Student: The target is a bacterial DUF465 domain-containing protein, or possibly one domain of it. Its binding site is helical, with many charged side chains among a few hydrophobic ones.

The target sequence is MDFLRPDIQDRLTKENFEFKKLLEEHRAADERLNYLRNKIRLSAKETIEEVELKKAKLRAKERIYHIVEEFKGRGQ

The starting nanobody is QVQLVESGGGLVQVGGSLRLSCVVSGSSFEISAVGWYRQAPGKRREMVADILPFGSTDYAGSVKGRFTISRDNAKKTSYLQMNNVKPEDTGVYYCRLTLGREYWGQGTQVTVSS

Computed backbone of the complex, before any changes:
């Protein structure tokens, strides 16, 4: 996750199952999005999927950021 | 259009076993976390089990060791294996899928009788 310090990410992954869930969802969405963007042609369903994946990635990142800011605010 | 259909609920005796299924259509199931929740009458809906896209699981303490969540990405299905059921396991069981937002099924009733 490029926007996170590795030490914060490692600690939250072990301590916070919601964080781990969001991180896995973001990574999985990103991998699927990269696959779609490398195809020569997208079906109508895949075009819709690409839009939904971009939205899902953004929502996961926003929630990850919120958890990280709460973690930092608690001196952790 | 994302749809979740739970099945496998019913009447089961204390100490018995039951397997619930959640079939998902209309989305990329394999990249989504899947959860099972339950609600008894007059109580709040509570988490039972979660399974993440890469296979990590989490359980409510009250079901740990008795229930097992699994997923079959090829069939776009999650299973909740309920063993050694107790009266307090009675309730409506809901499947929950997340992919940037929440999707819920309509639920399946589980009733534990002695």
């Amino acid at each position: 996750m490029d926007f996170l310090r590795p030490d914060i990410q490692d600690r939250l992954t072990k301590e916070n199952f919601e964080f781990k869930k969001l991180l896995e969802e973001h990574r999985a969405a990103d991998e699927r999005l990269n696959y779609l963007r490398n195809k020569i042609r997208l079906s109508a369903k895949e075009t819709i999927e690409e839009v939904e994946l971009k939205k899902a990635k953004l929502r996961a990142k926003e929630r990850i950021y919120h958890i990280v800011e709460e973690f930092k605010g608690r001196g952790q | 259009q994302v749809q979740l259909v739970e099945s496998g609920g019913g009447l089961v005796q204390v100490g018995g076993s039951l397997r619930l299924s959640c079939v998902v259509s209309g989305s990329s199931f394999e990249i989504s976390a899947v959860g099972w929740y339950r609600q008894a009458p007059g109580k709040r809906r509570e988490m039972v089990a979660d399974i993440l896209p890469f296979g990590s699981t989490d359980y409510a303490g009250s079901v740990k060791g008795r229930f097992t969540i699994s997923r079959d990405n090829a069939k776009k299905t999650s299973y909740l294996q309920m063993n050694n059921v107790k009266p307090e396991d009675t309730g409506v069981y809901y499947c929950r899928l997340t992919l940037g937002r929440e999707y819920w099924g309509q639920g399946t009733q589980v009733t534990v009788s002695s």

Tutor: Numbering runs sequentially along each chain, with no antibody scheme, and the parent means the best design so far. All structures and outcomes here are predictions, with no measurements behind them.

Student: If Ile31Val/Leu52Gly/Phe54Asp were the only difference from the starting nanobody, would binding remain the same?

Tutor: No, it is predicted to drop sharply, with no reliable placement on the target. In the parent, CDR1's Ile31 touches target Ala28, while CDR2's Leu52 and Phe54 cover the target from Phe17 to Ala28. All three side chains shrink, and Asp54 may also be repelled by target Glu24.

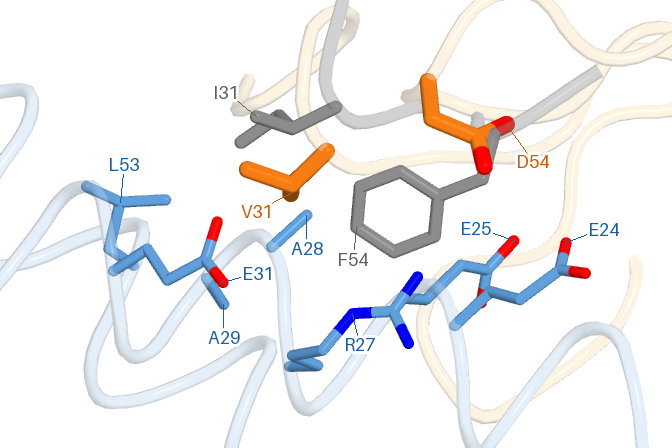
Ile31Val and Phe54Asp near target Glu24, Arg27 and Ala28, with old side chains gray, new ones orange and target residues blue. Only one of the repeated predictions is pictured each time, with dashes for its possible hydrogen bonds; the text counts only contacts that most of the models share.

Student: Is it correct to say that Leu52Phe/Ser56Asn/Arg96Leu outperforms the parent?

Tutor: Incorrect; it is predicted to underperform, and its position is uncertain. Removing CDR3's Arg96 should relieve repulsion from target Lys21, but Phe52 may crowd the helix, and Asn56 may not reproduce Ser56's hydrogen bond to target Lys20.

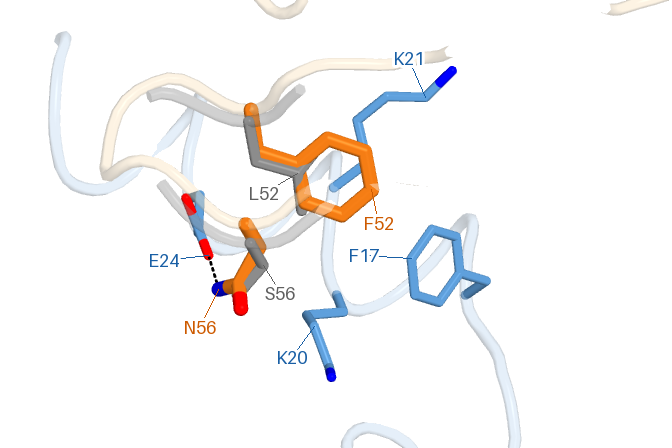
Leu52Phe and Ser56Asn with target Phe17, Lys20, Lys21 and Glu24.

Student: What happens to binding if we go with Leu99Phe?

Tutor: The prediction improves, so this becomes the parent. Leu99 in CDR3 rests against target Ala56; phenylalanine keeps that contact and also reaches target Glu25 and Ala29. Those small alanines probably leave room for a flat hydrophobic ring.

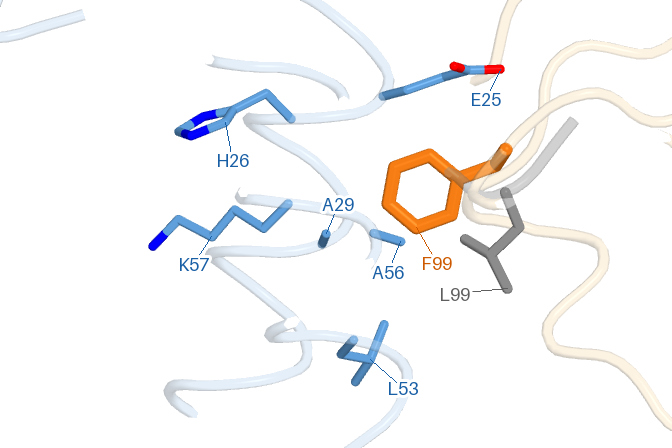
Leu99Phe with target Glu25, Ala29 and Ala56.

Student: How's binding affected by Ile31Thr/Asp58Tyr/Gly100Asp?

Tutor: Very negatively in the prediction, which settles on no clear arrangement. The parent's Ile31 meets target Ala28 and Ala29, Asp58 meets target Phe17, and Gly100 makes a backbone hydrogen bond to target Arg59. Polar threonine may suit the alanines poorly, but the substitutions can't be judged separately.

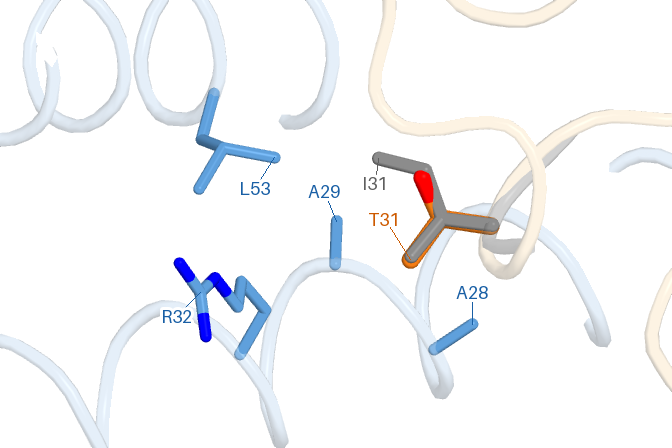
Ile31Thr, laid onto the parent's pose, with target Ala28 and Ala29.

Student: With Ser32Asn/Leu52Gly as the only difference, would binding stay the same?

Tutor: No, a large decrease is expected, without a dependable model of the complex. Ser32 only grazes target Glu25, so I suspect Gly52, which removes a well-engaged side chain and may loosen CDR2.

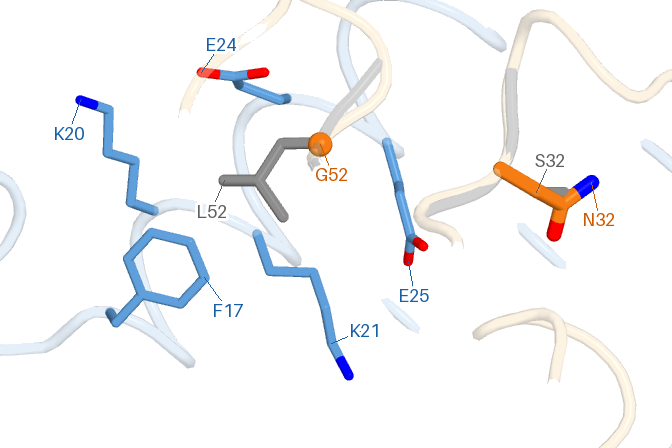
Leu52Gly and Ser32Asn, laid onto the parent's pose, with target Phe17, Lys21 and Glu25.

Student: Does Asp50Leu outperform the parent?

Tutor: No, it is predicted to underperform. Both residues at this CDR2 position touch target Phe17, so the contacts don't explain it. Perhaps the negative charge is useful near target Lys21.

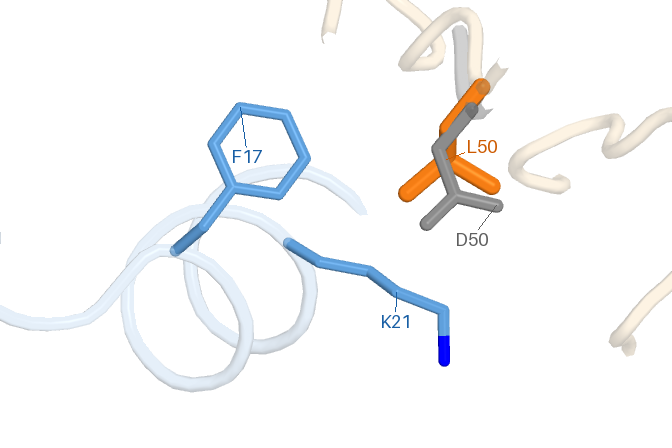
Asp50Leu with target Phe17 and Lys21.

Student: What happens with Leu52Ala/Asp58Asn?

Tutor: Predicted binding improves, and both substitutions carry forward. Ala52 gives up target Phe17 and Lys20 but still touches Lys21 and Glu24, while Asn58 stays against target Phe17. Binder Asp50 gains a salt bridge with target Lys21. The smaller side chain may make room for that pairing, though Asn58 could contribute too.

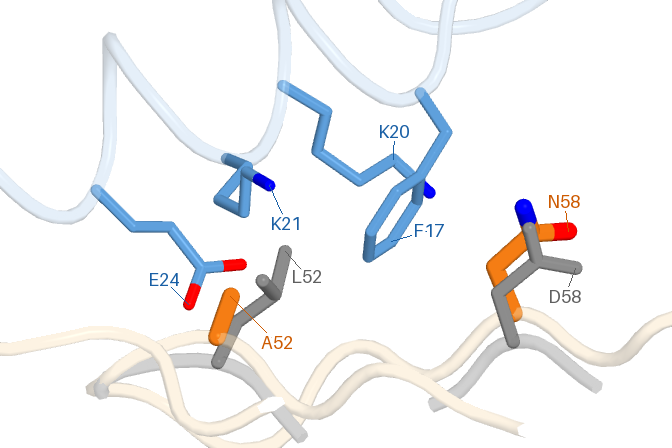
Leu52Ala and Asp58Asn with target Phe17, Lys20, Lys21 and Glu24.

Student: How does Pro53Arg affect binding?

Tutor: Very negatively, by prediction, and no convincing complex emerges. Pro53 in CDR2 lies against target Glu24 and Glu25. Arginine might seem a natural partner for them, but it is probably too bulky here and lacks proline's control over the loop's shape.

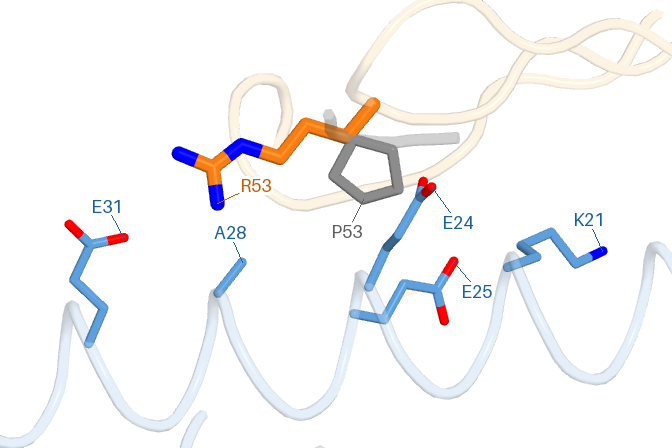
Pro53Arg with target Glu24, Glu25 and Ala28.

Student: Would Ala52Pro/Gly100Pro leave binding unchanged?

Tutor: No, it is expected to fall steeply, with the docking left unresolved. Ala52 sits against target Lys21 and Glu24, and Gly100's backbone bonds to target Arg59. Proline restricts the backbone and has no amide hydrogen, so either loop could be distorted.

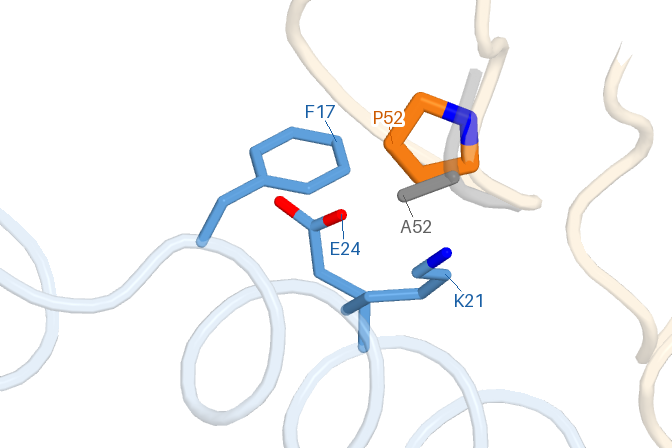
Ala52Pro with target Phe17, Lys21 and Glu24.

Student: Is it correct that Ile31Tyr/Phe54Tyr/Gly100Leu outperforms the parent?

Tutor: Correct; it is predicted to bind better and becomes the parent. Tyr31 keeps target Ala28 and Ala29, extends to Arg32 and Leu53, and hydrogen-bonds to Glu49. Tyr54 keeps phenylalanine's contacts and adds hydrogen bonds to target Glu31 and the Ala28 backbone. Leu100 retains the backbone bond to target Arg59 while adding contact with Glu52 and Leu53.

Elsewhere, binder Pro53 reaches target Ala28, and binder Arg96 is no longer close to target Lys21. Tyrosine plausibly suits this mixed surface by offering both a ring and a hydroxyl, but no substitution earns the credit alone.

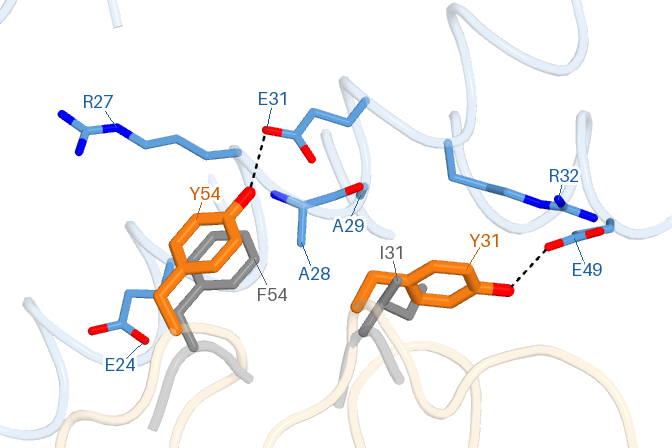
Phe54Tyr and Ile31Tyr with target Ala28, Glu31, Arg32 and Glu49.

Student: What happens if we go with Ala52Leu/Leu100Gly?

Tutor: Modelled binding gets much weaker. Leu52 regains target Phe17 and Lys20, but binder Asp50 loses its salt bridge and binder Arg96 again approaches target Lys21. Gly100 gives up target Glu52 and Leu53. Wider contact at binder position 52 apparently can't offset these losses.

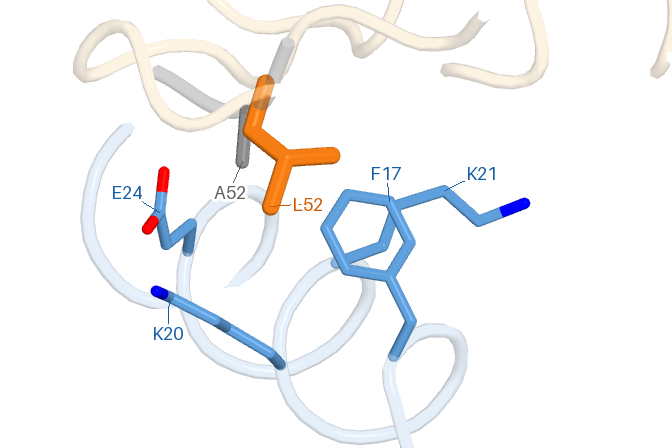
Ala52Leu with target Phe17, Lys20, Lys21 and Glu24.

Student: How's binding affected by Ala33Val/Asn58Trp/Leu100His?

Tutor: The predicted effect is strongly negative. Val33 in CDR1 keeps alanine's contacts, and Trp58 spreads from target Phe17 to Lys20 and Lys21. His100 hydrogen-bonds to target Glu52 and touches Lys55 and Ala56, but loses Leu53 and the Arg59 backbone bond. Binder Tyr31 also loses its bond to target Glu49, suggesting that the added bulk shifts the fit.

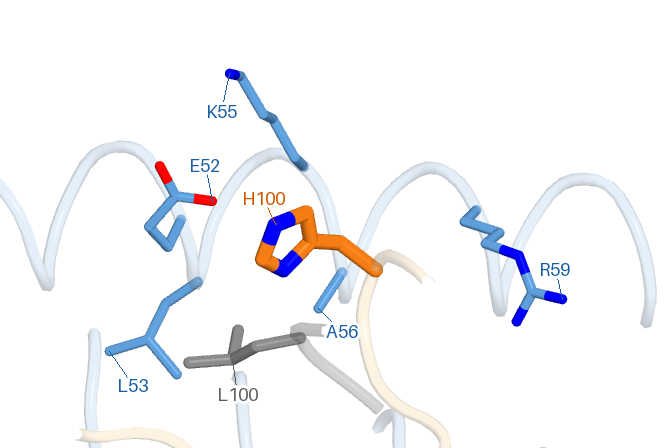
Leu100His with target Glu52, Leu53, Ala56 and Arg59.

Student: If Tyr54Asn were the only difference, would binding remain the same?

Tutor: No, it is predicted to decrease greatly. Asparagine still hydrogen-bonds to target Glu24 but loses Arg27, Ala28 and Glu31. Binder Pro53 also leaves target Ala28, and binder Ser56 loses its bond to target Glu24. The ring seems to support its neighbors as well as making its own contacts.

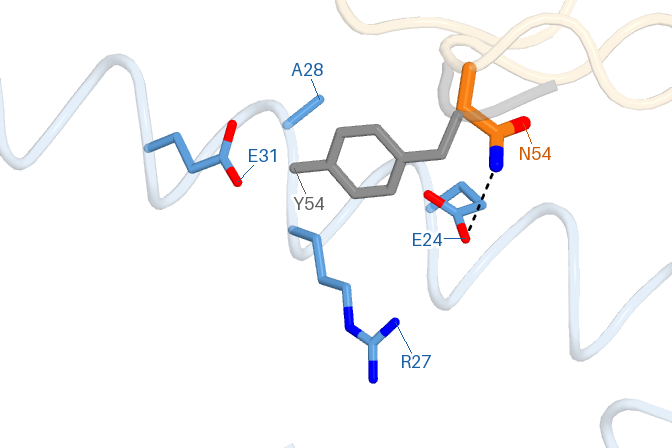
Tyr54Asn with target Glu24, Arg27, Ala28 and Glu31.

Student: Does Tyr31Asp/Ser56Ala beat the parent?

Tutor: No, it is expected to underperform badly, and its placement can't be trusted. Asp31 replaces a broadly engaged ring with a short acid that may repel target Glu49. Ala56 on the binder lacks the hydroxyl suited to bonding with target Lys20 and Glu24. Either could matter.

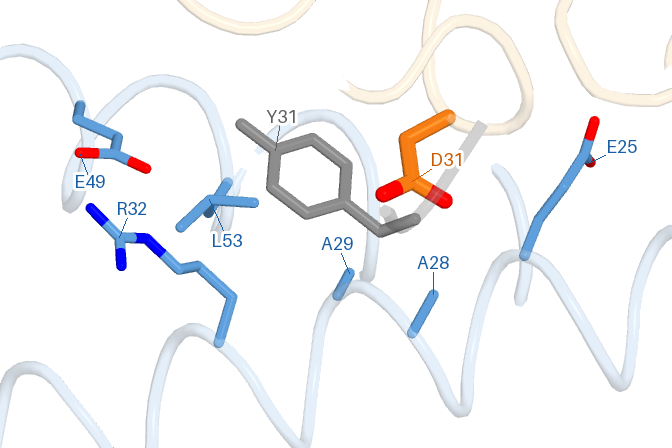
Tyr31Asp with target Ala28, Arg32, Glu49 and Leu53.

Student: What happens to binding with Ser56Tyr?

Tutor: It gets much weaker in the prediction. Tyrosine lies against target Phe17 and Lys20 but loses serine's hydrogen bonds to Lys20 and Glu24, and binder Asp50's salt bridge disappears. This CDR2 position probably needs its hydroxyl close to the backbone.

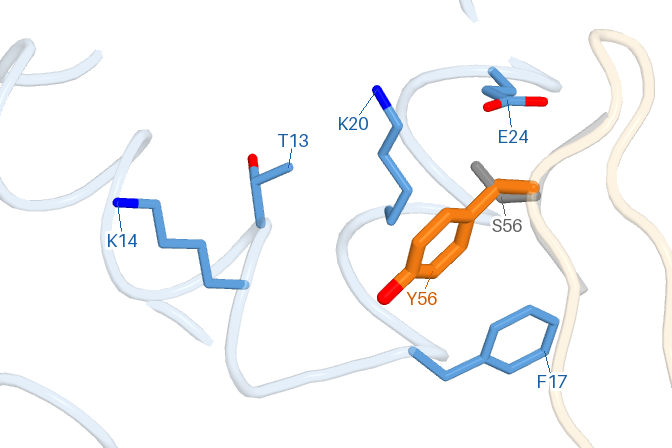
Ser56Tyr with target Phe17, Lys20 and Glu24.

Student: How's binding affected by Glu30Asp/Pro53Ala/Asn58Leu?

Tutor: Negatively, according to the prediction. Binder position 30 still only brushes target Ala28, and position 58 still meets target Phe17. Ala53 makes a backbone hydrogen bond to target Glu24 but loses Glu25 and Ala28, while binder Tyr31 leaves target Ala29. Losing proline is the likeliest cause, though it isn't isolated.

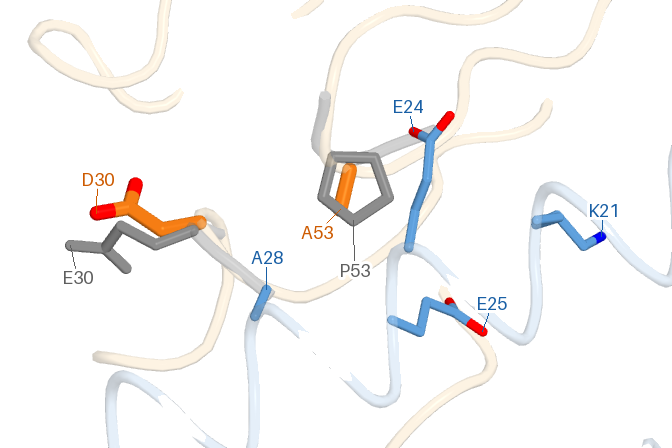
Pro53Ala and Glu30Asp with target Glu24, Glu25 and Ala28.

Student: Would binding stay the same with Ser32Leu alone?

Tutor: No, it is computed to decrease. Like serine, leucine hardly engages the target, but its neighbors rearrange. Binder Ser28 gains target Glu52 and Leu53, and binder Phe99 gains target Arg59. However, Tyr31 and Phe99 both leave target Ala29, and Tyr31 loses its bond to target Glu49. The bulk probably displaces those rings.

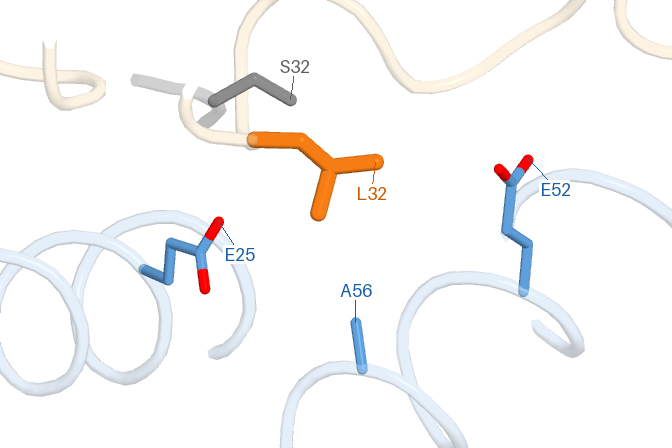
Ser32Leu with target Glu25, Glu52 and Ala56.

Student: Is it correct to say that Asn58Tyr/Phe99Trp outperforms the parent?

Tutor: Incorrect; it is predicted to underperform. Tyr58 simply keeps target Phe17. Trp99 retains target Ala56 but trades Glu25 and Ala29 for Leu53. Binder Leu100 gains contacts, yet Tyr31, Pro53 and Ser56 each give something up. Tryptophan may be too large for phenylalanine's spot, though Tyr58 could share the blame.

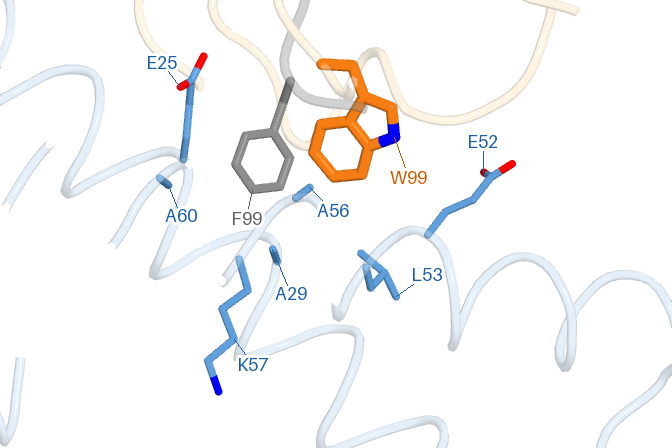
Phe99Trp with target Glu25, Ala29, Leu53 and Ala56.

Student: Which design comes out best overall?

Tutor: The one carrying Ile31Tyr/Leu52Ala/Phe54Tyr/Asp58Asn/Leu99Phe/Gly100Leu. It is predicted to bind far better than the starting nanobody, with a confidently modelled interface.

Its sequence is QVQLVESGGGLVQVGGSLRLSCVVSGSSFEYSAVGWYRQAPGKRREMVADIAPYGSTNYAGSVKGRFTISRDNAKKTSYLQMNNVKPEDTGVYYCRLTFLREYWGQGTQVTVSS

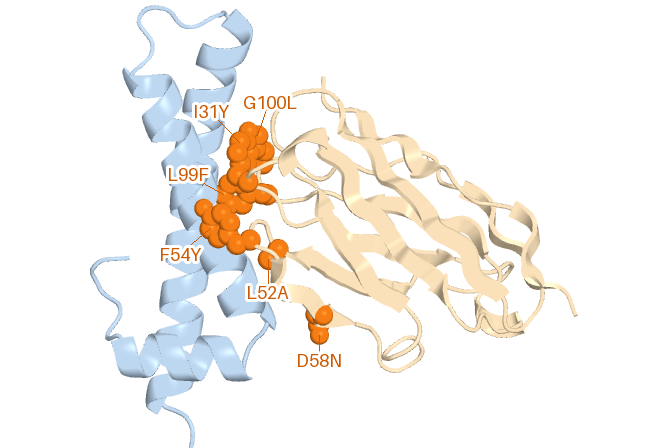
The final complex, with the target pale blue, the binder pale orange and side chains that differ from the start as orange spheres.

Student: So what does this target want from a binder?

Tutor: The predictions favor rings over the target's exposed alanines: binder Tyr31 on Ala28 and Ala29, Tyr54 on Ala28, and Phe99 on Ala29 and Ala56. The tyrosines also hydrogen-bond to target Glu49 and Glu31, and binder Leu100 adds hydrophobic contact with target Leu53. Phe99 and a ring at position 54 have direct support from single substitutions; Tyr31 and Leu100 are supported only in combinations.

Along the target's stretch from Phe17 to Glu25, they favor compact binder residues: Asp50 pairing with target Lys21, Ala52 beside it, Pro53 against the helix, Ser56 bonding to target Lys20 and Glu24, and Asn58 touching target Phe17.

They disfavor bulk at binder positions 32, 53 and 56, removing the charge at 50, and shrinking the ring at 54. Less certainly, they disfavor glycine or proline at 52, large residues at 52 or 58, short polar ones at 31, and tryptophan at 99. Extra contact tends not to help when it costs these hydrogen bonds or the salt bridge.